# Reading a minibinder's interface with an AbiEii/AbiGii toxin

The target is a bacterial nucleotidyl transferase of the AbiEii/AbiGii toxin family, and the starting design is a three-helix minibinder of 63 residues. Every structure and every conclusion about binding here comes from computation, not measurement.

Target sequence: MGLHARAQEVLQAELEIPVVSLEDVYGGKLVAAMDRQHPRDLFDVMQLLAHGGITDGIRRAFVVYLASHNRPIDEVLFPPLRDVRQAFESNFVGMTTEPVELDALLAARDRMIATLQQGLDADERAFLLSLADAAPDWKRIDVAHLSAMPAIQWKLQNLVKLKAANPAKFEAQSKALAEKL

Starting design: SWTRDQYAAGMLIYSDRFLDKNDDPEAFKFLSALISKVISGNLSDEELDYYLELFLDFVEKNR

Computed backbone of the complex, before any changes:
């Protein structure tokens, strides 16, 4: 088996979805970085920002993965800043060829958050608001078969259940996103 | 056949899964440096082949 065939076989075994692009991978990594803010996540973001940055394609993928994520949209998109010093010192120092300062990771975090919050276009904002209101406006997002994605359907089902079972909490959650966007 | 971006995407996924299962600073150094080169976008076909060989050697040694 030739070099490329061997590499493709190994890498294809890691694929769980038929379509994997670099934009999709970074979209998912950005959601994880926004949500958990681990030093390794922030290092990956720092590398992305040094290589091409958050393009429109990556941002669109981020919106799809944010919509698929199991936490409220406003909590991930407008995250509380975590204190990462202990994780940095315990789990990250010494892991890179050249030393990386904590301040560099925190600067990458600040740039990521600002770029994603400020870079959303009007259709992306409207889509996220419509989804948070359990009435997604699929036409705002040019992604084929978005409405059929199991993770988005699961999120929508849970929003519908919340609206029925606890309308006050549902309205507060939806309003929180609208106030922050 | 696969593009550089497809190889980079696959390597990123492999790396995340490997490092989630293995607390391995040397693997992190190796995989992050290798992926950085592949995503740079300025690779000749010969350079890509070189980095693919390094990746496959890593996978084999860590079976």
């Amino acid at each position: 088996m030739g070099l490329h065939a061997r590499a493709q076989e190994v890498l294809q075994a890691e694929l769980e979805i038929p379509v994997v692009s670099l934009e999709d991978v970074y979209g998912g990594k950005l959601v994880a970085a926004m949500d958990r803010q681990h030093p390794r996540d922030l290092f990956d973001v720092m590398q992305l920002l040094a290589h091409g940055g958050i393009t429109d394609g990556i941002r669109r993928a981020f919106v799809v993965y944010l919509a698929s994520h199991n936490r409220p949209i406003d909590e991930v998109l407008f995250p509380p800043l975590r204190d990462v010093r202990q994780a940095f010192e315990s789990n990250f120092v010494g892991m890179t060829t050249e030393p990386v300062e904590l301040d560099a990771l925190l600067a990458a975090r600040d740039r990521m958050i600002a770029t994603l919050q400020q870079g959303l276009d009007a259709d992306e904002r409207a889509f996220l608001l419509s989804l948070a209101d359990a009435a997604p406006d699929w036409k705002r997002i040019d992604v084929a078969h978005l409405s059929a994605m199991p993770a988005i359907q699961w999120k929508l089902q849970n929003l519908v259940k919340l609206k029925a079972a606890n309308p006050a909490k549902f309205e507060a959650q939806s309003k929180a996103l609208a106030e922050k966007l | 056949s696969w593009t550089r971006d497809q190889y980079a995407a696959g390597m990123l996924i492999y790396s995340d899964r490997f490092l989630d299962k293995n607390d391995d600073p040397e693997a992190f150094k190796f995989l992050s440096a290798l992926i950085s080169k592949v995503i740079s976008g300025n690779l000749s076909d010969e350079e890509l082949d070189y980095y693919l060989e390094l990746f496959l050697d890593f996978v084999e040694k860590n079976r």

The binder's first helix lies across target Leu11, Leu22 and Val25, with binder Asp16 and Asp20 forming salt bridges to target Lys29 and Arg40. Its second helix sets Phe28 against target Phe43, Phe92 and Met95. Its third runs along the target's N-terminal helix, from Leu3 to Leu11.

Each design adds substitutions to the parent sequence, meaning the best so far, and is compared with it.

## Design 1

Problem: Tell me if M11A with S36Y compromises predicted binding.

Solution: No, predicted binding is about the same, and the parent sequence stays. Binder position 11 only grazes target Leu11 as either methionine or alanine. Tyr36 rests against target Gln47 and His51 and hydrogen-bonds to the histidine, where serine hardly reached Gln47. These added contacts bring the pair no net advantage.

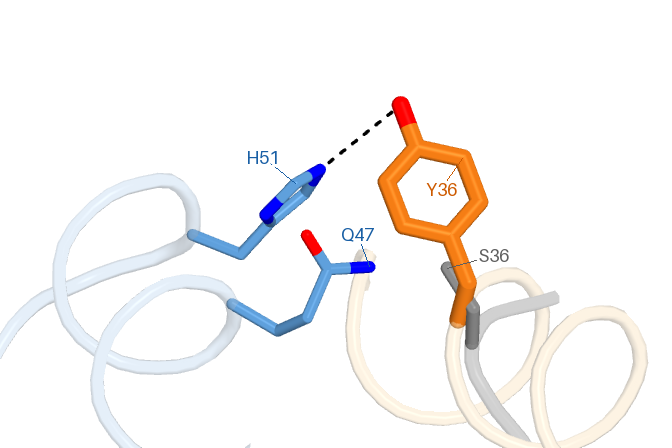
S36Y beside target Gln47 and His51, with the old side chain gray, the new one orange and target residues blue. Only one of the repeated predictions is pictured each time, with dashes for its possible hydrogen bonds; only those that persist from model to model count as bonds in the text.

## Design 2

Problem: Do D5S, D16G and P25L do anything to modelled binding?

Solution: Yes, they weaken it, and the parent sequence is kept. No reliable binding arrangement emerges. In the parent sequence, Asp5 touches target Leu22, Asp16 pairs with target Lys29, and Pro25 brushes target Met95. A flexible glycine may loosen the first helix, but its effect cannot be separated from the others.

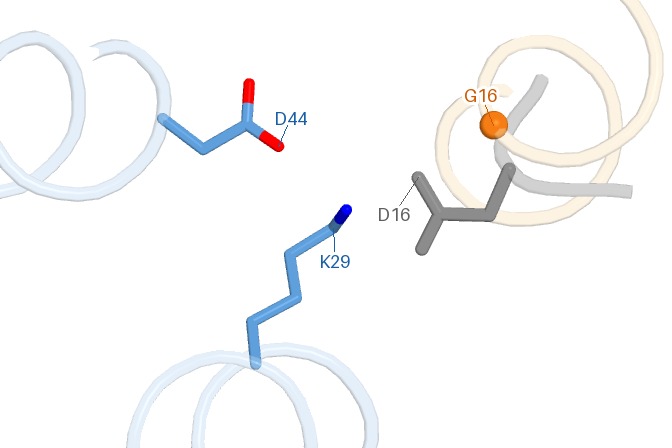
D16G with target Lys29 and Asp44.

## Design 3

Problem: Does the M11I, D16K variant retain less predicted affinity than the parent sequence?

Solution: No, it retains about the same, so neither substitution is adopted. Ile11 makes fuller contact with target Leu11. Lys16 gives up the salt bridge to target Lys29, but also removes a negative charge near target Asp44. Binder Asp20 loses its bridge to target Arg40 too. Gains and losses may cancel, and the Lys29 bridge appears dispensable in this setting.

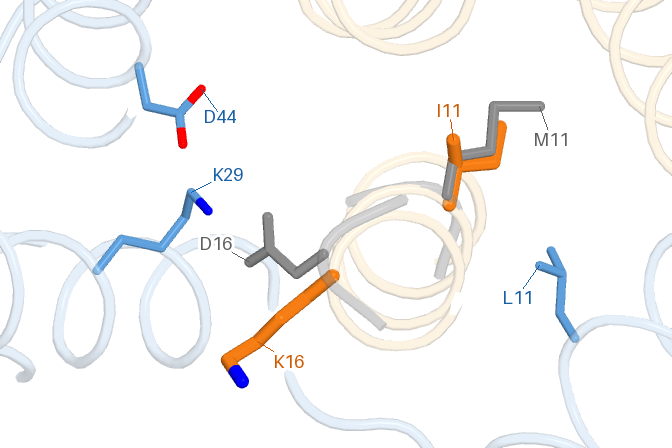
D16K and M11I with target Leu11, Lys29 and Asp44.

## Design 4

Problem: Are L12P, F55K and L56M predicted to enhance binding?

Solution: No, they are predicted to reduce it, and the parent sequence stands. The variant cannot be placed with confidence. Binder Leu12 normally meets target Val25 and Tyr26, while Phe55 and Leu56 cover the area around target Val10. Proline could disrupt the first helix, and lysine brings charge to a nonpolar patch, so either is a plausible cause.

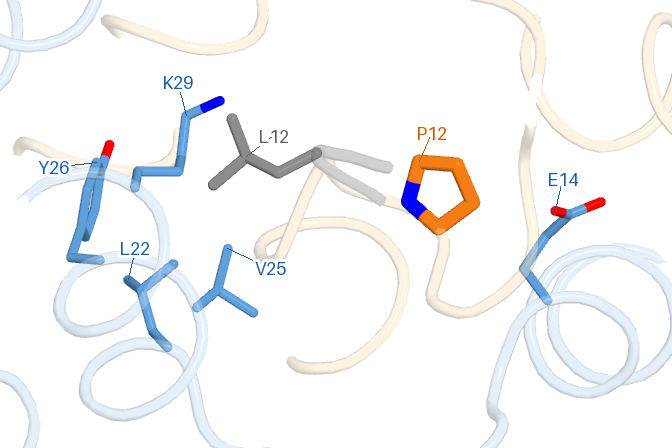
L12P laid onto the parent sequence's pose, with target Glu14, Leu22, Val25, Tyr26 and Lys29.

## Design 5

Problem: Do Q6E and I35F give better predicted affinity than the parent sequence has?

Solution: Yes, far better, and this design becomes the parent sequence. Neither original residue held a steady contact. Now binder Glu6 touches target Val19, and Phe35 nestles among target Tyr26, Lys29, Asp44 and Gln47. The broad ring probably fills space that isoleucine left open, although neither substitution is tested alone. Binder Asp16 also gains a salt bridge to target Arg40.

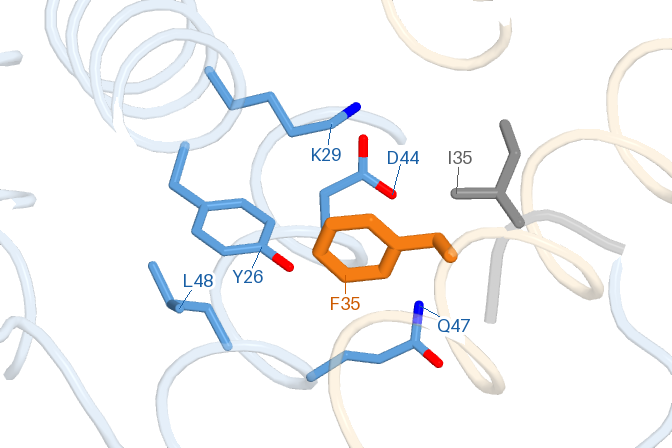
I35F among target Tyr26, Lys29, Asp44, Gln47 and Leu48.

## Design 6

Problem: Tell me if E6D, S32A and L56N compromise modelled binding.

Solution: Yes, severely, so the parent sequence remains. No dependable pose is found. Binder Glu6 had reached target Val19, Ser32 had skimmed target Phe43, and Leu56 had lain against target Arg6, Ala7 and Val10. Polar asparagine seems a poor cover for that largely nonpolar surface, though the shorter Asp6 or the loss of serine could also matter.

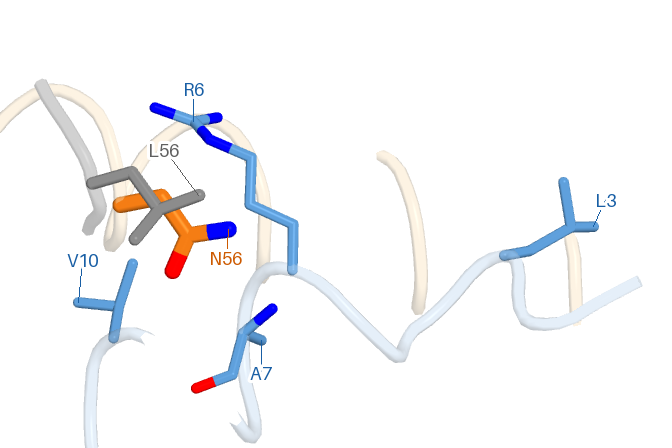
L56N with target Leu3, Arg6, Ala7 and Val10.

## Design 7

Problem: Do W2L, F28Y and I39V do anything to predicted binding?

Solution: Yes, they strengthen it, and all three enter the parent sequence. The smaller Leu2 keeps target Gln8 and Val19 but releases Leu11 and Gln12. Tyr28 holds target Arg40, Phe92 and Met95 while leaving Phe43 and Thr96. Val39 stays beside target Tyr26 and His51, exchanging Leu48 for Gln47. Binder Ser40 newly reaches target His51. The helices may seat more comfortably, but the contacts offer no clear explanation.

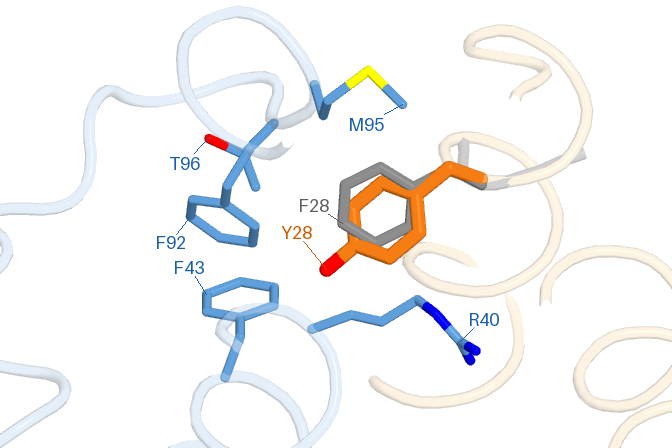
F28Y with target Arg40, Phe43, Phe92, Met95 and Thr96.

## Design 8

Problem: Does the L31A, L54G variant retain less predicted affinity than the parent sequence?

Solution: No, it holds more, and it takes over as the parent sequence. Binder Leu31 made only glancing contact with target Arg40, and neither Ala31 nor position 54, before or after, steadily touches the target. The effect therefore looks indirect. Smaller side chains may let the bundle adjust, since binder Ala9 gains target Ser21 and Leu22, and Ile13 gains target Val20. The bridge from binder Asp16 to target Arg40 is lost.

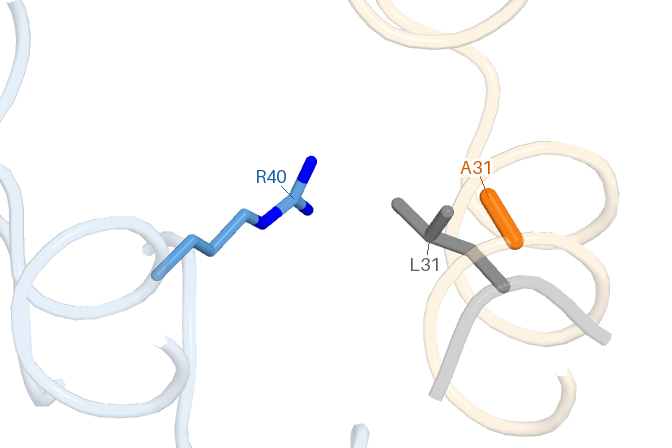
L31A near target Arg40.

## Design 9

Problem: Are R17V, V38I and L52Q predicted to enhance binding?

Solution: No, predicted binding falls, and they are dropped. Val17 loses the arginine's faint contact with target Glu14 and Leu15, while Ile38 meets target Leu22 as valine did. Gln52 touches target Leu3 and Ala7 and hydrogen-bonds to His4. Meanwhile, binder Ala9 leaves target Ser21 and Leu22, suggesting that new hydrogen bonds need not repay a poorer fit of the first helix.

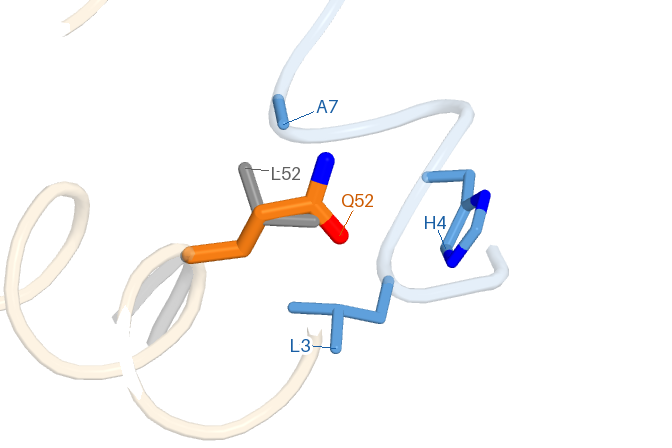
L52Q with target Leu3, His4 and Ala7.

## Design 10

Problem: Do E6L and L52M give better modelled affinity than the parent sequence has?

Solution: No, poorer affinity, so the parent sequence is unchanged. Leu6 loses target Val19 and scarcely reaches Val20. Met52 keeps leucine's partners, target Leu3 and His4. The visible loss is at position 6, along with contacts elsewhere such as binder Ile13 with target Asp24, but methionine may also fit less snugly.

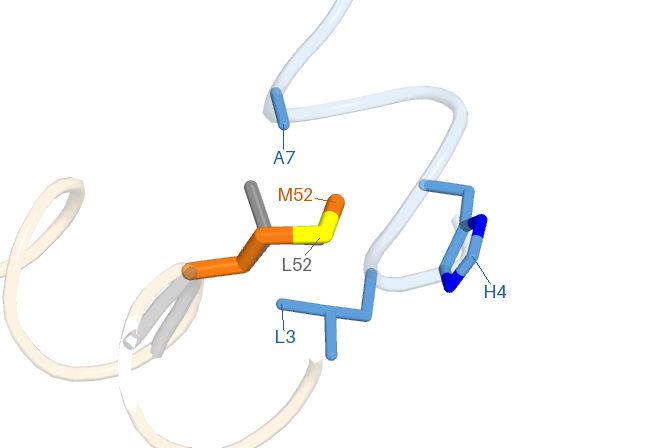
L52M with target Leu3, His4 and Ala7.

## Design 11

Problem: Tell me if A9L with R63D compromises predicted binding.

Solution: Yes, predicted binding is much weaker, and the pair is set aside. Position 63 has no lasting target contact in either form. Leu9 keeps target Ser21 and Leu22 and trades Val20 for Leu15 and Val25. However, binder Asp5, Glu6 and Leu12 lose target Leu22, Val19 and Val25, respectively. The bulkier side chain probably wedges the first helix out of place.

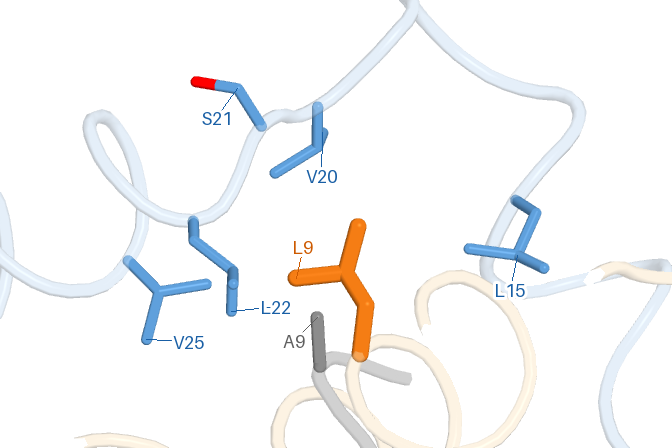
A9L among target Leu15, Val20, Ser21, Leu22 and Val25.

## Design 12

Problem: Do V38I and V59R do anything to computed binding?

Solution: Yes, they weaken it, and the parent sequence holds. Arg59 keeps target Val10 and turns valine's contact with target Glu14 into a salt bridge, though an exposed ion pair often contributes little. Ile38 still meets target Leu22, but binder Val39 loses target Tyr26. V38I also appears in Design 9, hinting that extra bulk here is unhelpful.

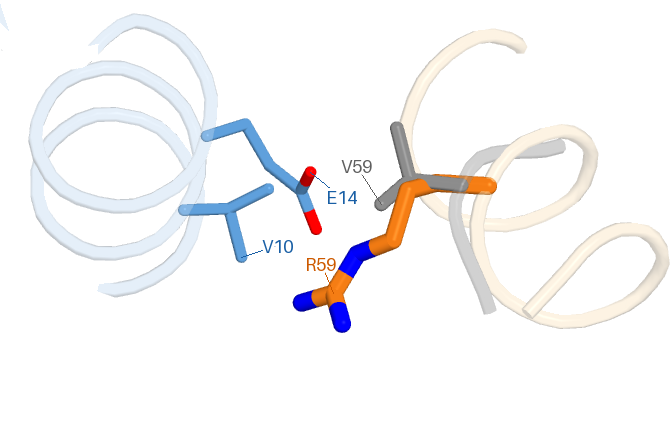
V59R with target Val10 and Glu14.

## Design 13

Problem: Does the R17I, V38D, D49H variant retain less predicted affinity than the parent sequence?

Solution: Yes, far less, and it is not carried forward. Its position on the target is uncertain. Binder Arg17 had little contact to lose, but Val38 lay against target Leu22, and Asp49 touched target Leu3 and hydrogen-bonded to His4. Placing a charge against leucine is likely costly, and replacing Asp49 may add to the damage.

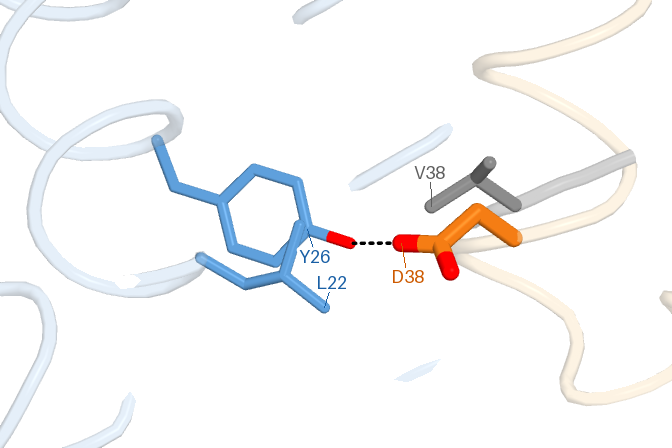
V38D near target Leu22 and Tyr26.

## Design 14

Problem: Are E6R, L12Y and Y14F predicted to enhance binding?

Solution: No, they sharply reduce predicted binding, and the parent sequence stays. Arg6 keeps target Val19 and hydrogen-bonds to its backbone. Tyr12 retains target Val25 and adds hydrogen bonds to Lys29 and Asp44, while Phe14 touches target Glu14 as tyrosine did. Yet binder Ala9 parts from target Val20, Ser21 and Leu22. The larger residues may make their new bonds at the expense of that close approach.

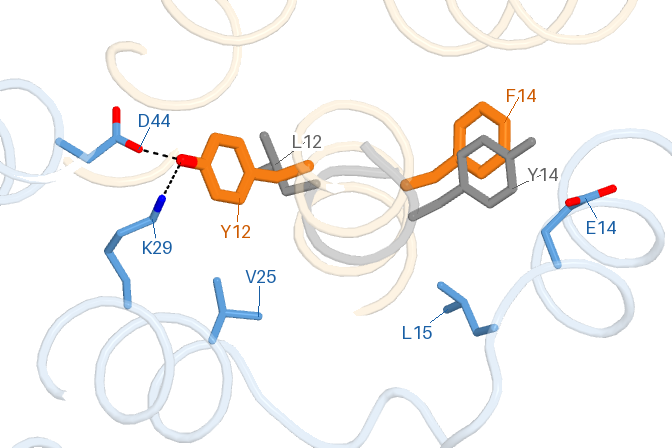
L12Y and Y14F with target Glu14, Leu15, Val25, Lys29 and Asp44.

## Design 15

Problem: Do Y7N, Y28G and V39L give better predicted affinity than the parent sequence has?

Solution: No, poorer affinity, so none is kept. Asn7 loses tyrosine's hydrogen bond to the backbone of target His4 and its firm contact with His4, Ala7 and Gln8. Gly28 abandons target Arg40 and only brushes Met95. Leu39 adds target His51 to valine's contacts, which apparently cannot offset removing both aromatic rings.

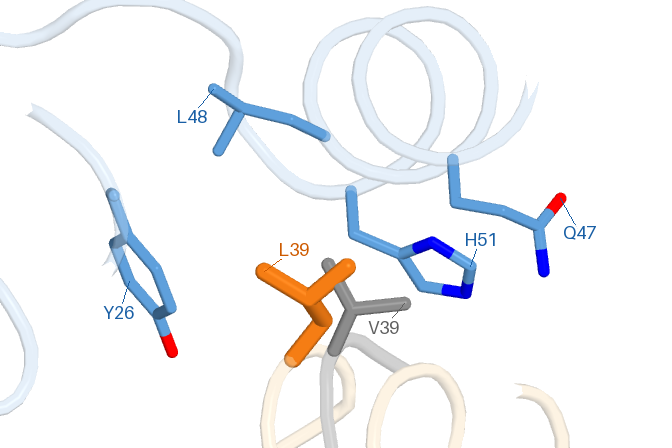
V39L with target Tyr26, Gln47, Leu48 and His51.

## What this target wants from a binder

The best overall is Design 8, which carries W2L, Q6E, F28Y, L31A, I35F, I39V and L54G. It has a confidently modelled interface and is predicted to bind far better than the starting design.

Final sequence: SLTRDEYAAGMLIYSDRFLDKNDDPEAYKFASALFSKVVSGNLSDEELDYYLEGFLDFVEKNR

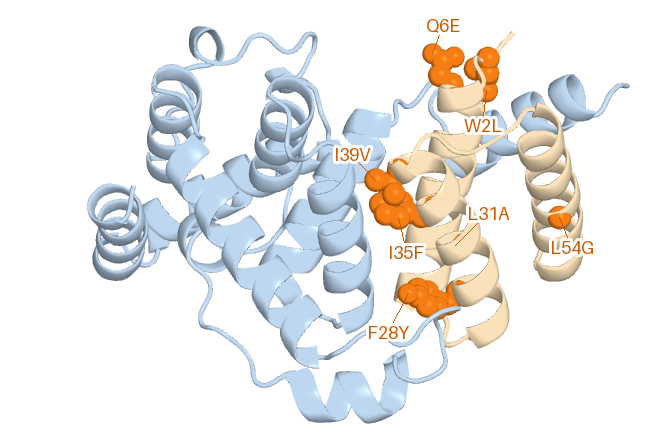
The final complex, with the target pale blue, the binder pale orange and side chains that differ from the start as orange spheres.

Because the substitutions come in groups, preferences at single positions are inferences. The predictions favor aromatic rings on the binder: Phe35 between target Tyr26 and Gln47, Tyr28 against target Arg40 and Met95, and Tyr7 beside target His4. On the first helix, they favor a small Ala9 close to target Val20 through Leu22, with Glu6 reaching target Val19 and Leu12 and Ile13 covering target Val25.

They also favor compact valines at binder positions 38, 39 and 59, and small residues at 31 and 54. Nonpolar Leu52, Phe55 and Leu56 suit the target's N-terminal helix, where binder Asp49 hydrogen-bonds to target His4.

The predictions disfavor designs with added bulk at binder positions 9 or 12, proline within the first helix, or polar and charged replacements at 38, 55 or 56. They give little reason to pursue an extra hydrogen bond or salt bridge if it disturbs the close fit of the helices.